# Tuning a minibinder against the PICALM ENTH domain

The target is the ENTH domain of human phosphatidylinositol-binding clathrin assembly protein (PICALM).

Target sequence: QHSVTGSAVSKTVCKATTHEIMGPKKKHLDYLIQCTNEMNVNIPQLADSLFERTTNSSWVVVFKSLITTHHLMVYGNERFIQYLASRNTLFNLSNFLDKSGLQGYDMSTFIRRYSRYLNEKAVSYRQVAFDF

Starting binder sequence: MIIKFKEEEYIKFFTSKDFLKELKKSLKKYGIDLSDEEIKELSKEVAEETKEILLKEPYSKKELVSIFTFFILQKIN

A model of the two together, with the target as the first chain:
Amino acid sequence: QHSVTGSAVSKTVCKATTHEIMGPKKKHLDYLIQCTNEMNVNIPQLADSLFERTTNSSWVVVFKSLITTHHLMVYGNERFIQYLASRNTLFNLSNFLDKSGLQGYDMSTFIRRYSRYLNEKAVSYRQVAFDF
Amino acid sequence: MIIKFKEEEYIKFFTSKDFLKELKKSLKKYGIDLSDEEIKELSKEVAEETKEILLKEPYSKKELVSIFTFFILQKIN
Repeated sequence: QHSVTGSAVSKTVCKATTHEIMGPKKKHLDYLIQCTNEMNVNIPQLADSLFERTTNSSWVVVFKSLITTHHLMVYGNERFIQYLASRNTLFNLSNFLDKSGLQGYDMSTFIRRYSRYLNEKAVSYRQVAFDF
Repeated sequence: MIIKFKEEEYIKFFTSKDFLKELKKSLKKYGIDLSDEEIKELSKEVAEETKEILLKEPYSKKELVSIFTFFILQKIN
């Protein structure tokens, strides 16, 4: 049984965000949720691993990374969304475009809007949680 | 054609016979052959989960079928 390490977290992020069309497996999402509850897990590093996946040119990888991030914002330890809320920016996908196939255009439009929604969700959390 | 939802129409659109037929066809392209009842329930779940995103801006029916297909592929994995 592996402890929660940076390399195990990063590998699981990659397994959740493959080029495979099937979405992230529940076991990988559940593992990442558990990681957010571990005192010794580097939350910034986990978040950065997810952000790095969104630099991929494939809409499949980017979409799965957004789904995984959203899932952790909802079901993960509050430390995760607190970290996201502390950043100046989360995703920089306003110009994302994957032209491959007809689905590439359709999903690129959604990805741009979904990433904006997640950015706004983190900002909204900050304003509610930390207003003076 | 571009669709901008009113809140009251939202679930009805994604549980409509026309939308579910296109969704079933799309899922079959990825090797997923679900019953009509299963597809309707999954479509309703996705609609509820995406409401805050999809109500904000207009989408074509083709875009909505694609979006729902890939959210369903996440849910059944």

All structures and outcomes here are computed predictions, and none has been checked by experiment.

## Round 1: F70M and Q74H

Q: For predicted binding, is the F70M/Q74H variant an upgrade or a downgrade from the start?

A: Neither; a sideways move. In binder helix 4, Met70 keeps phenylalanine's contacts with target Ile21, Trp59, Phe63 and Met107, losing only Gln103. His74 still meets target Pro24 and Ile67 but leaves Gly23. A flexible hydrophobic chain apparently can replace the ring at 70. The starting sequence remains the working design.

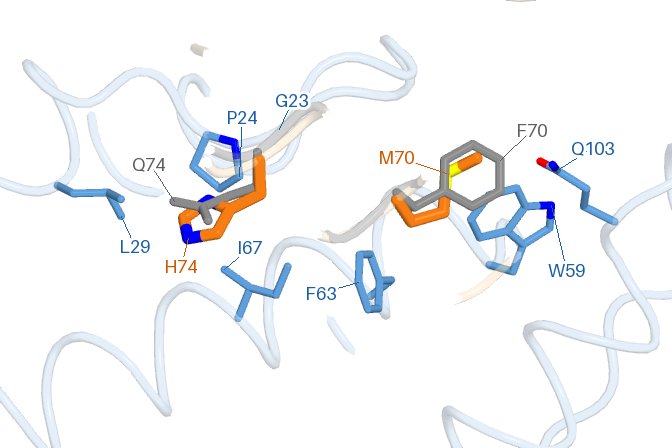
F70M and Q74H, with old side chains gray, new ones orange, and target Gly23, Pro24, Leu29, Trp59, Phe63, Ile67 and Gln103 blue. In every panel, a dashed line is a polar contact in that particular model; the discussion ignores those that don't recur across predictions.

## Round 2: Y30F and K56R

Q: Where does Y30F/K56R stand relative to the working design in predicted binding?

A: Level with it, so neither is kept. In binder helix 2, Phe30 still rests on target Ile21 but lacks the hydroxyl that bonded to Gln103, suggesting that bond is dispensable. In helix 3, Arg56 retains lysine's salt bridge to target Glu120 while approaching the like-charged Arg116.

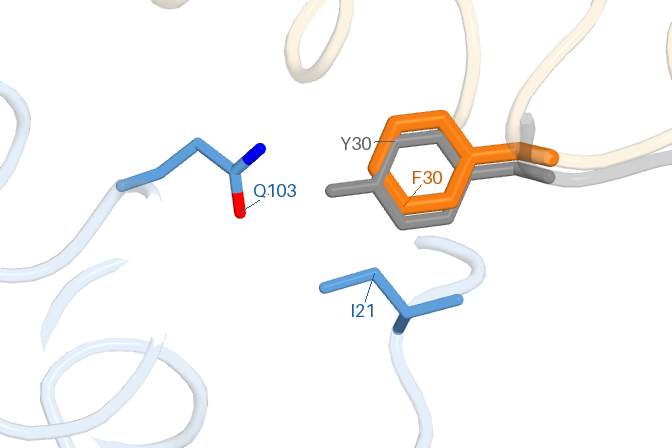
Y30F beside target Ile21 and Gln103.

## Round 3: F70Y and F71M

Q: Is predicted binding preserved, improved or reduced following F70Y and F71M?

A: Preserved, and the working design stays. Binder Tyr70 gains a hydrogen bond to target Gln103 as binder Tyr30 loses its own. Next door, Met71 keeps target Phe63 and Ile67 but no longer reaches Phe110 or Tyr114. Gains and losses may roughly cancel.

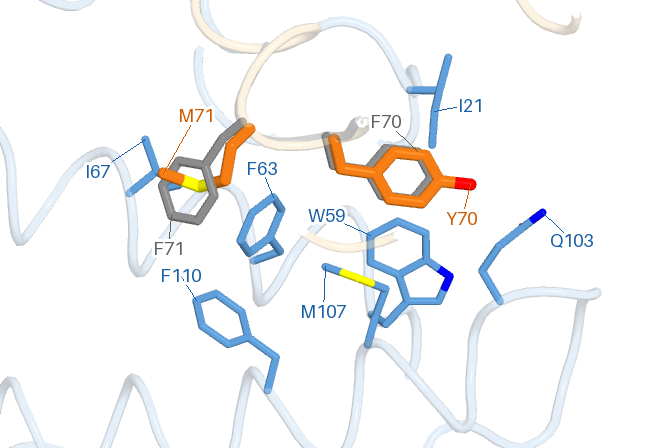
F70Y and F71M among target Ile21, Trp59, Phe63, Ile67, Gln103, Met107 and Phe110.

## Round 4: K56R, K62R, V65I and S66N

Q: If we swap in K56R, K62R, V65I and S66N, is the binder predicted to hold on any differently?

A: Yes, it holds on better in the model, and all four are carried forward. In binder helix 4, Asn66 hydrogen-bonds to target Asp106, which serine only grazed. Arg62 keeps lysine's salt bridge to that aspartate and adds contact with target Leu102. Arg56 still pairs with target Glu120, and position 65 remains off the interface. The changes around Asp106 plausibly help, but no mutation is tested alone.

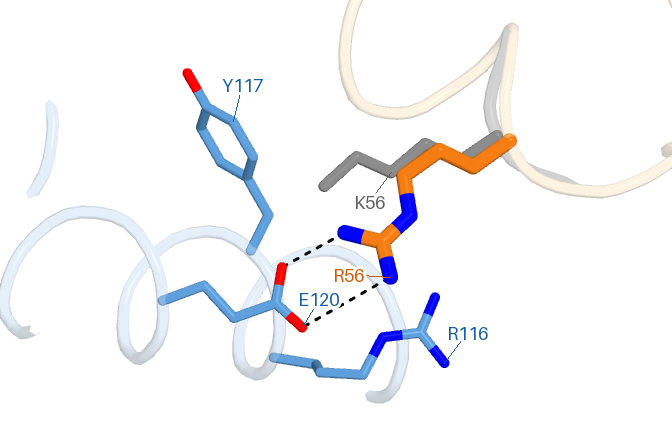
K56R near target Arg116, Tyr117 and Glu120.

## Round 5: T15I and D36E

Q: Do T15I and D36E do anything to predicted binding at all?

A: Not really, and both are set aside. These positions, in binder helices 1 and 3, have no lasting target contact before or after. Binder Arg62 slips off target Leu102, so that contact probably matters little.

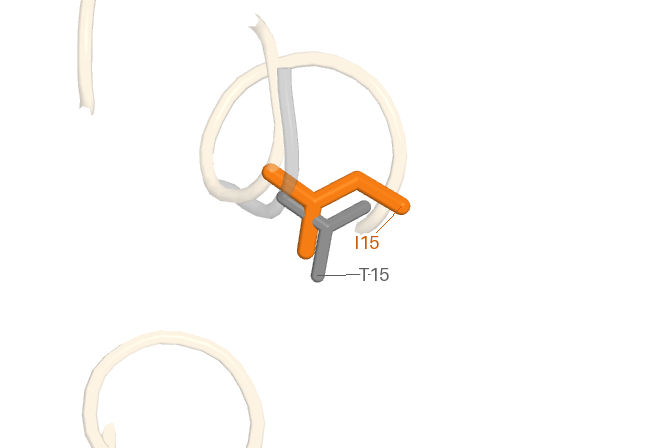
T15I, with no target residue near enough to draw.

## Round 6: K21S and D36E

Q: Is K21S/D36E a predicted upgrade or downgrade for binding?

A: Neither, so the working design is unchanged. K21S removes a charge from binder helix 2, and D36E lengthens an acidic side chain in helix 3. Neither site engages the target, which likely explains the indifference.

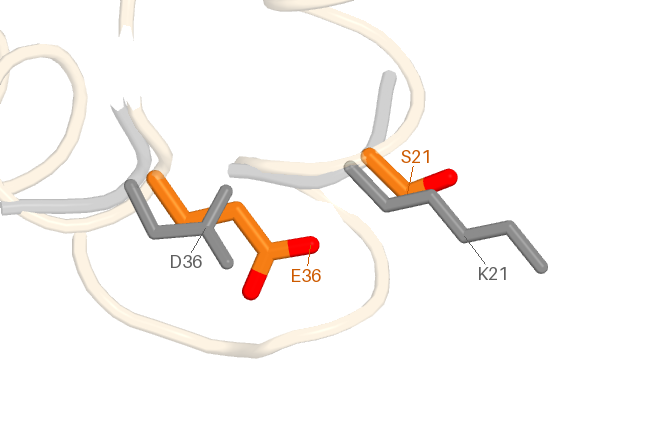
K21S and D36E, too far from the target for any of its residues to appear.

## Round 7: R56F, E57S, Y59L and Q74N

Q: Where do R56F, E57S, Y59L and Q74N leave predicted binding relative to the working design?

A: Far behind, and all are discarded. In the binder loop after helix 3, Ser57 gives up glutamate's salt bridges to target Arg113 and Arg116, while Leu59 loses tyrosine's contact with target Phe110. Phe56 cannot pair with target Glu120. Asn74 keeps glutamine's neighbours. Stripping both charge pairing and aromatic packing from the loop is a plausible cause, though the four effects are entangled.

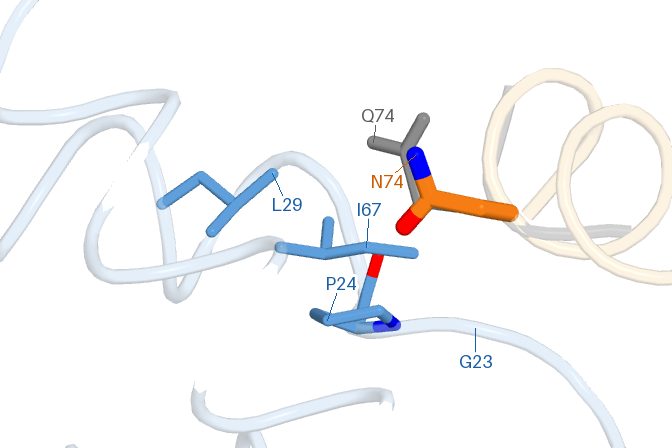
Q74N beside target Gly23, Pro24, Leu29 and Ile67.

## Round 8: R56F and Q74A

Q: Following R56F and Q74A, is modelled binding preserved, improved or reduced?

A: Preserved, though neither is adopted. Binder Phe56 again forfeits the bridge to target Glu120, and the small Ala74 only brushes target Gly23, Pro24 and Ile67. Binder Tyr59 gains a hydrogen bond to target Arg113. This tolerance points toward the loop mutations as the trouble in round 7.

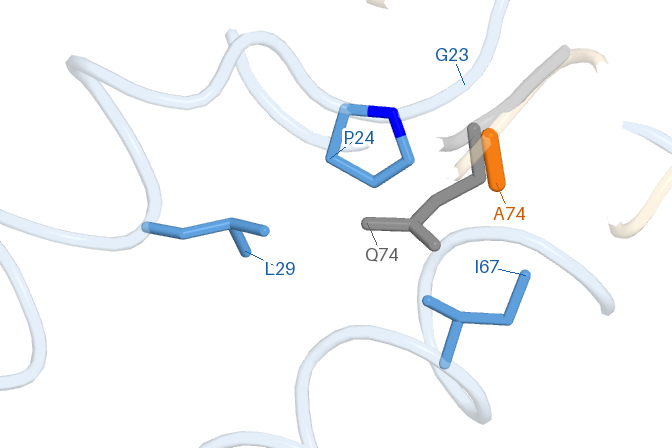
Q74A beside target Gly23, Pro24, Leu29 and Ile67.

## Round 9: R62M and F70W

Q: With R62M and F70W swapped in, does the binder's predicted grip change?

A: Yes, it loosens, and the pair is dropped. Uncharged Met62 loses the salt bridge to target Asp106. Trp70 reaches target Val60 but leaves Gln103 and Met107, and binder residues 71, 73 and 74 each shed some packing. The bulkier ring may disturb how helix 4 sits.

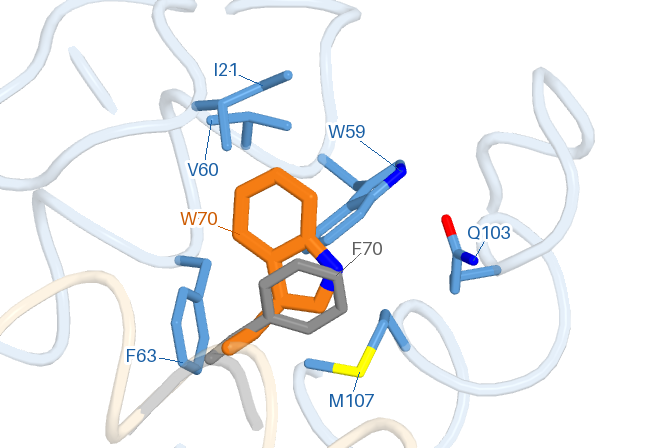
F70W among target Ile21, Trp59, Val60, Phe63, Gln103 and Met107.

## Round 10: Y30F and I53V

Q: Do Y30F and I53V have any effect on predicted binding?

A: Yes, they strengthen it slightly, and both join the working design. In binder helix 3, Val53 touches the same target residues as isoleucine: Phe110, Arg113, Tyr114 and Tyr117. Phe30 keeps target Ile21 without bonding to Gln103. Meanwhile, binder Gln74 trades target Pro24 for Phe63, Lys64 and a hydrogen bond to the Ile21 backbone. Since Y30F was part of a neutral pair earlier, the smaller valine may be letting the binder settle differently.

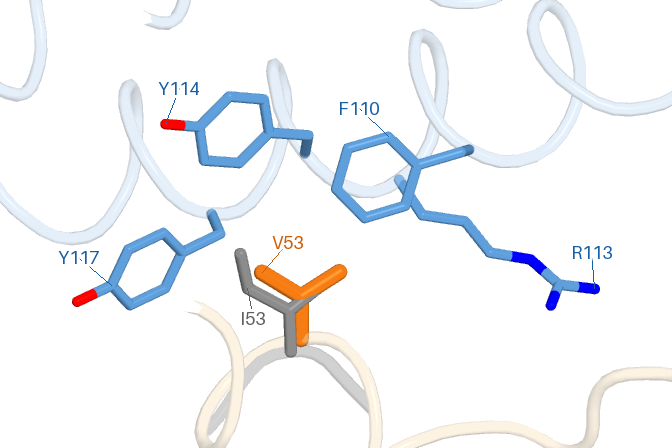
I53V against target Phe110, Arg113, Tyr114 and Tyr117.

## Round 11: R62L and Q74I

Q: For computed binding, is R62L/Q74I an upgrade or a downgrade?

A: A large downgrade, so it is left behind. Binder Leu62 cannot form arginine's bridge to target Asp106. Ile74 loses the hydrogen bond to target Ile21 and the contact with Lys64, and binder Phe71 parts from target Tyr114. As alanine was tolerated at 74, isoleucine's branched shape may matter beyond its lack of polarity.

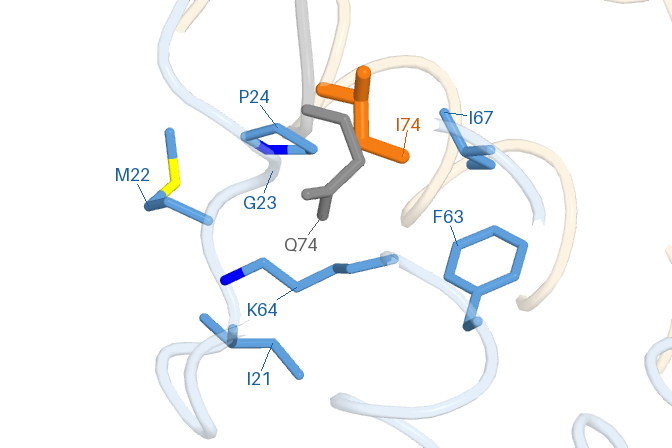
Q74I among target Ile21, Met22, Gly23, Pro24, Phe63, Lys64 and Ile67.

## Round 12: E57K and P58E

Q: How does E57K/P58E compare with the working design in predicted binding?

A: It falls behind and is not kept. Binder Lys57 still lies against target Arg113, but reversing the charge removes the salt bridges to Arg113 and Arg116. Glu58 retains proline's backbone hydrogen bond to target Arg113. These arginines seem to favor an acid at 57, though losing proline's rigidity could also cost something.

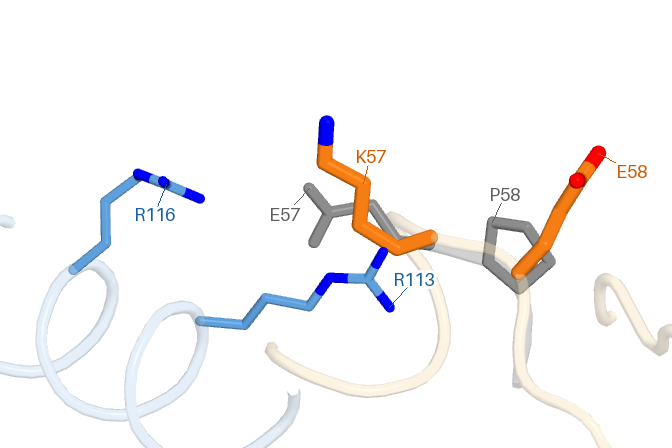
E57K and P58E near target Arg113 and Arg116.

## Round 13: F71V and N77V

Q: Is expected binding preserved, improved or reduced by F71V and N77V?

A: Slightly reduced, so the working design stands. Binder Val71 reaches only target Phe63, where the ring also covered Ile67, Phe110 and Tyr114. At the binder's tail, Val77 touches target Met22 but loses the hydrogen bond to the Gly23 backbone. Given that the longer methionine was tolerated at 71, valine may be too short.

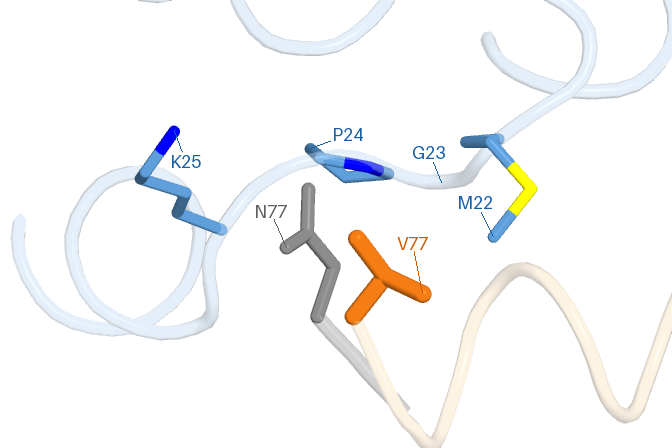
N77V beside target Met22, Gly23, Pro24 and Lys25.

## Round 14: F30H and R56E

Q: If we introduce F30H and R56E, does the modelled binder hold on any differently?

A: Yes, its predicted hold slips a little, and neither is retained. The more polar His30 only skims target Ile21, which phenylalanine rested against. Glu56 loses the bridge to target Glu120. That bridge was expendable in round 8, so poorer packing at 30 or the added negative charge may be responsible.

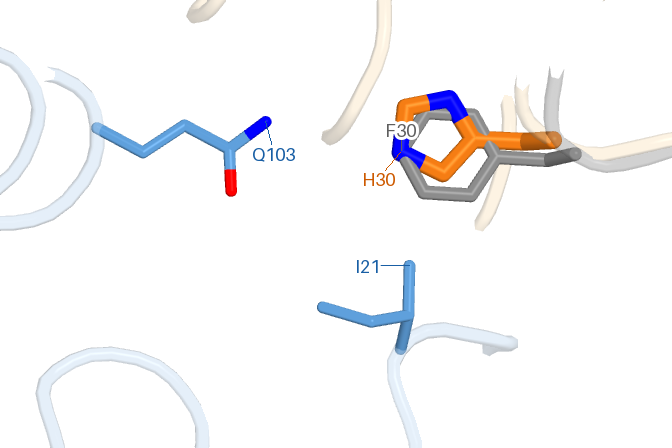
F30H near target Ile21 and Gln103.

## Round 15: E52Y and R62V

Q: Do E52Y and R62V alter predicted binding at all?

A: Not really, and they are not carried forward. In binder helix 3, Tyr52 leans on target Tyr117 as glutamate did. Val62 loses the bridge to target Asp106, and binder Asn66 loses its hydrogen bond there. Unless tyrosine compensates, these links are not essential, which casts suspicion on F70W and Q74I in rounds 9 and 11.

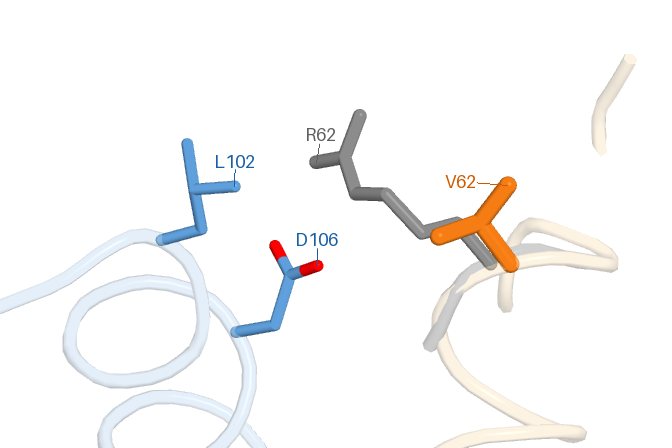
R62V near target Leu102 and Asp106.

## Round 16: V53I and N66S

Q: V53I and N66S restore two starting residues; is that a predicted upgrade or downgrade?

A: A downgrade, so binder Val53 and Asn66 stay. Ile53 keeps valine's partners and Ser66 still bonds to target Asp106, so local contacts do not explain it. Farther away, binder Leu73 and Gln74 lose hydrogen bonds to the backbone of target Gly23 and Ile21, respectively, suggesting a shift in seating.

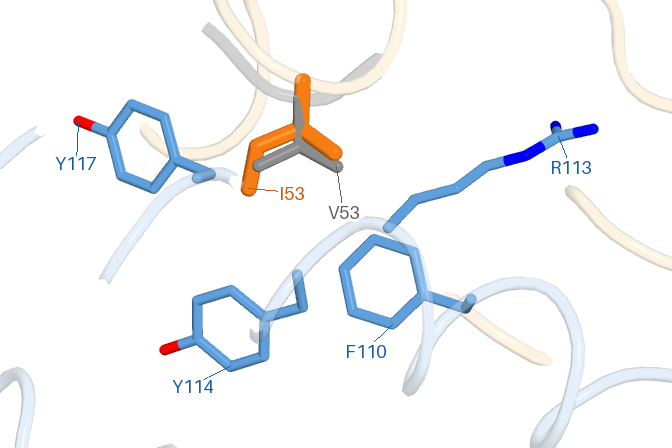
V53I against target Phe110, Arg113, Tyr114 and Tyr117.

## Round 17: I2K and I11L

Q: Where does I2K/I11L stand against the working design in predicted binding?

A: Ahead, and both are kept. Lys2 adds a charge near the binder's N-terminus, and Leu11 reshapes a hydrophobic side chain in helix 1. Neither position has a stable target contact before or after, so the contacts leave this gain unexplained.

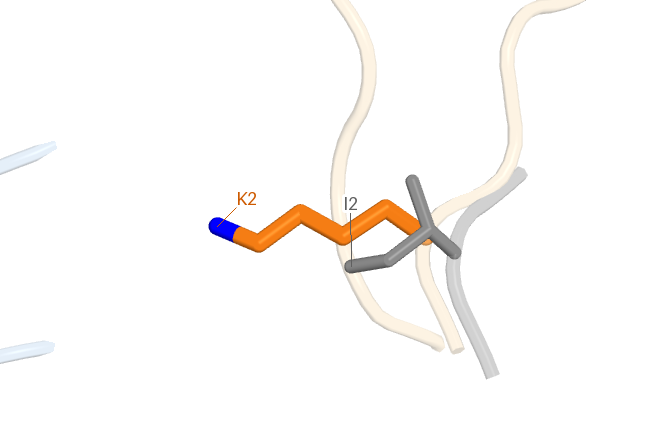
I2K, with no target residue close enough to show.

## What this target wants

The best design overall carries I2K, I11L, Y30F, I53V, K56R, K62R, V65I and S66N, and is predicted to bind far better than the start.

Final binder sequence: MKIKFKEEEYLKFFTSKDFLKELKKSLKKFGIDLSDEEIKELSKEVAEETKEVLLREPYSKRELINIFTFFILQKIN

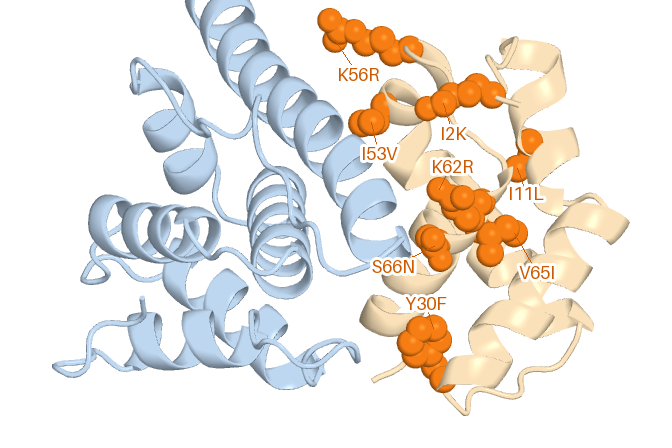
The final complex, with the target pale blue, the binder pale orange and side chains that differ from the start as orange spheres.

The predictions favor sizeable hydrophobic side chains at binder positions 70 and 71, covering target Trp59, Phe63, Ile67, Met107 and Phe110. Phenylalanine suits both, and methionine is tolerated. Around them, they favor Phe30 on target Ile21, a compact Val53 against target Tyr114 and Tyr117, and a loop offering acidic Glu57 and aromatic Tyr59 to the patch around target Arg113.

Among polar contacts, the favored design directs Asn66 and Arg62 to target Asp106, and Gln74 to the backbone of target Ile21. The salt bridges from binder positions 56 and 62 appear negotiable, and position 74 also accepts histidine or alanine in earlier designs.

The predictions argue against removing the acid at 57, and against Trp70, Ile74 or reverting 53 and 66 together. They count more mildly against Val71 with Val77, and His30 with Glu56. Each warning comes from combined mutations, so blame for any single residue remains an inference.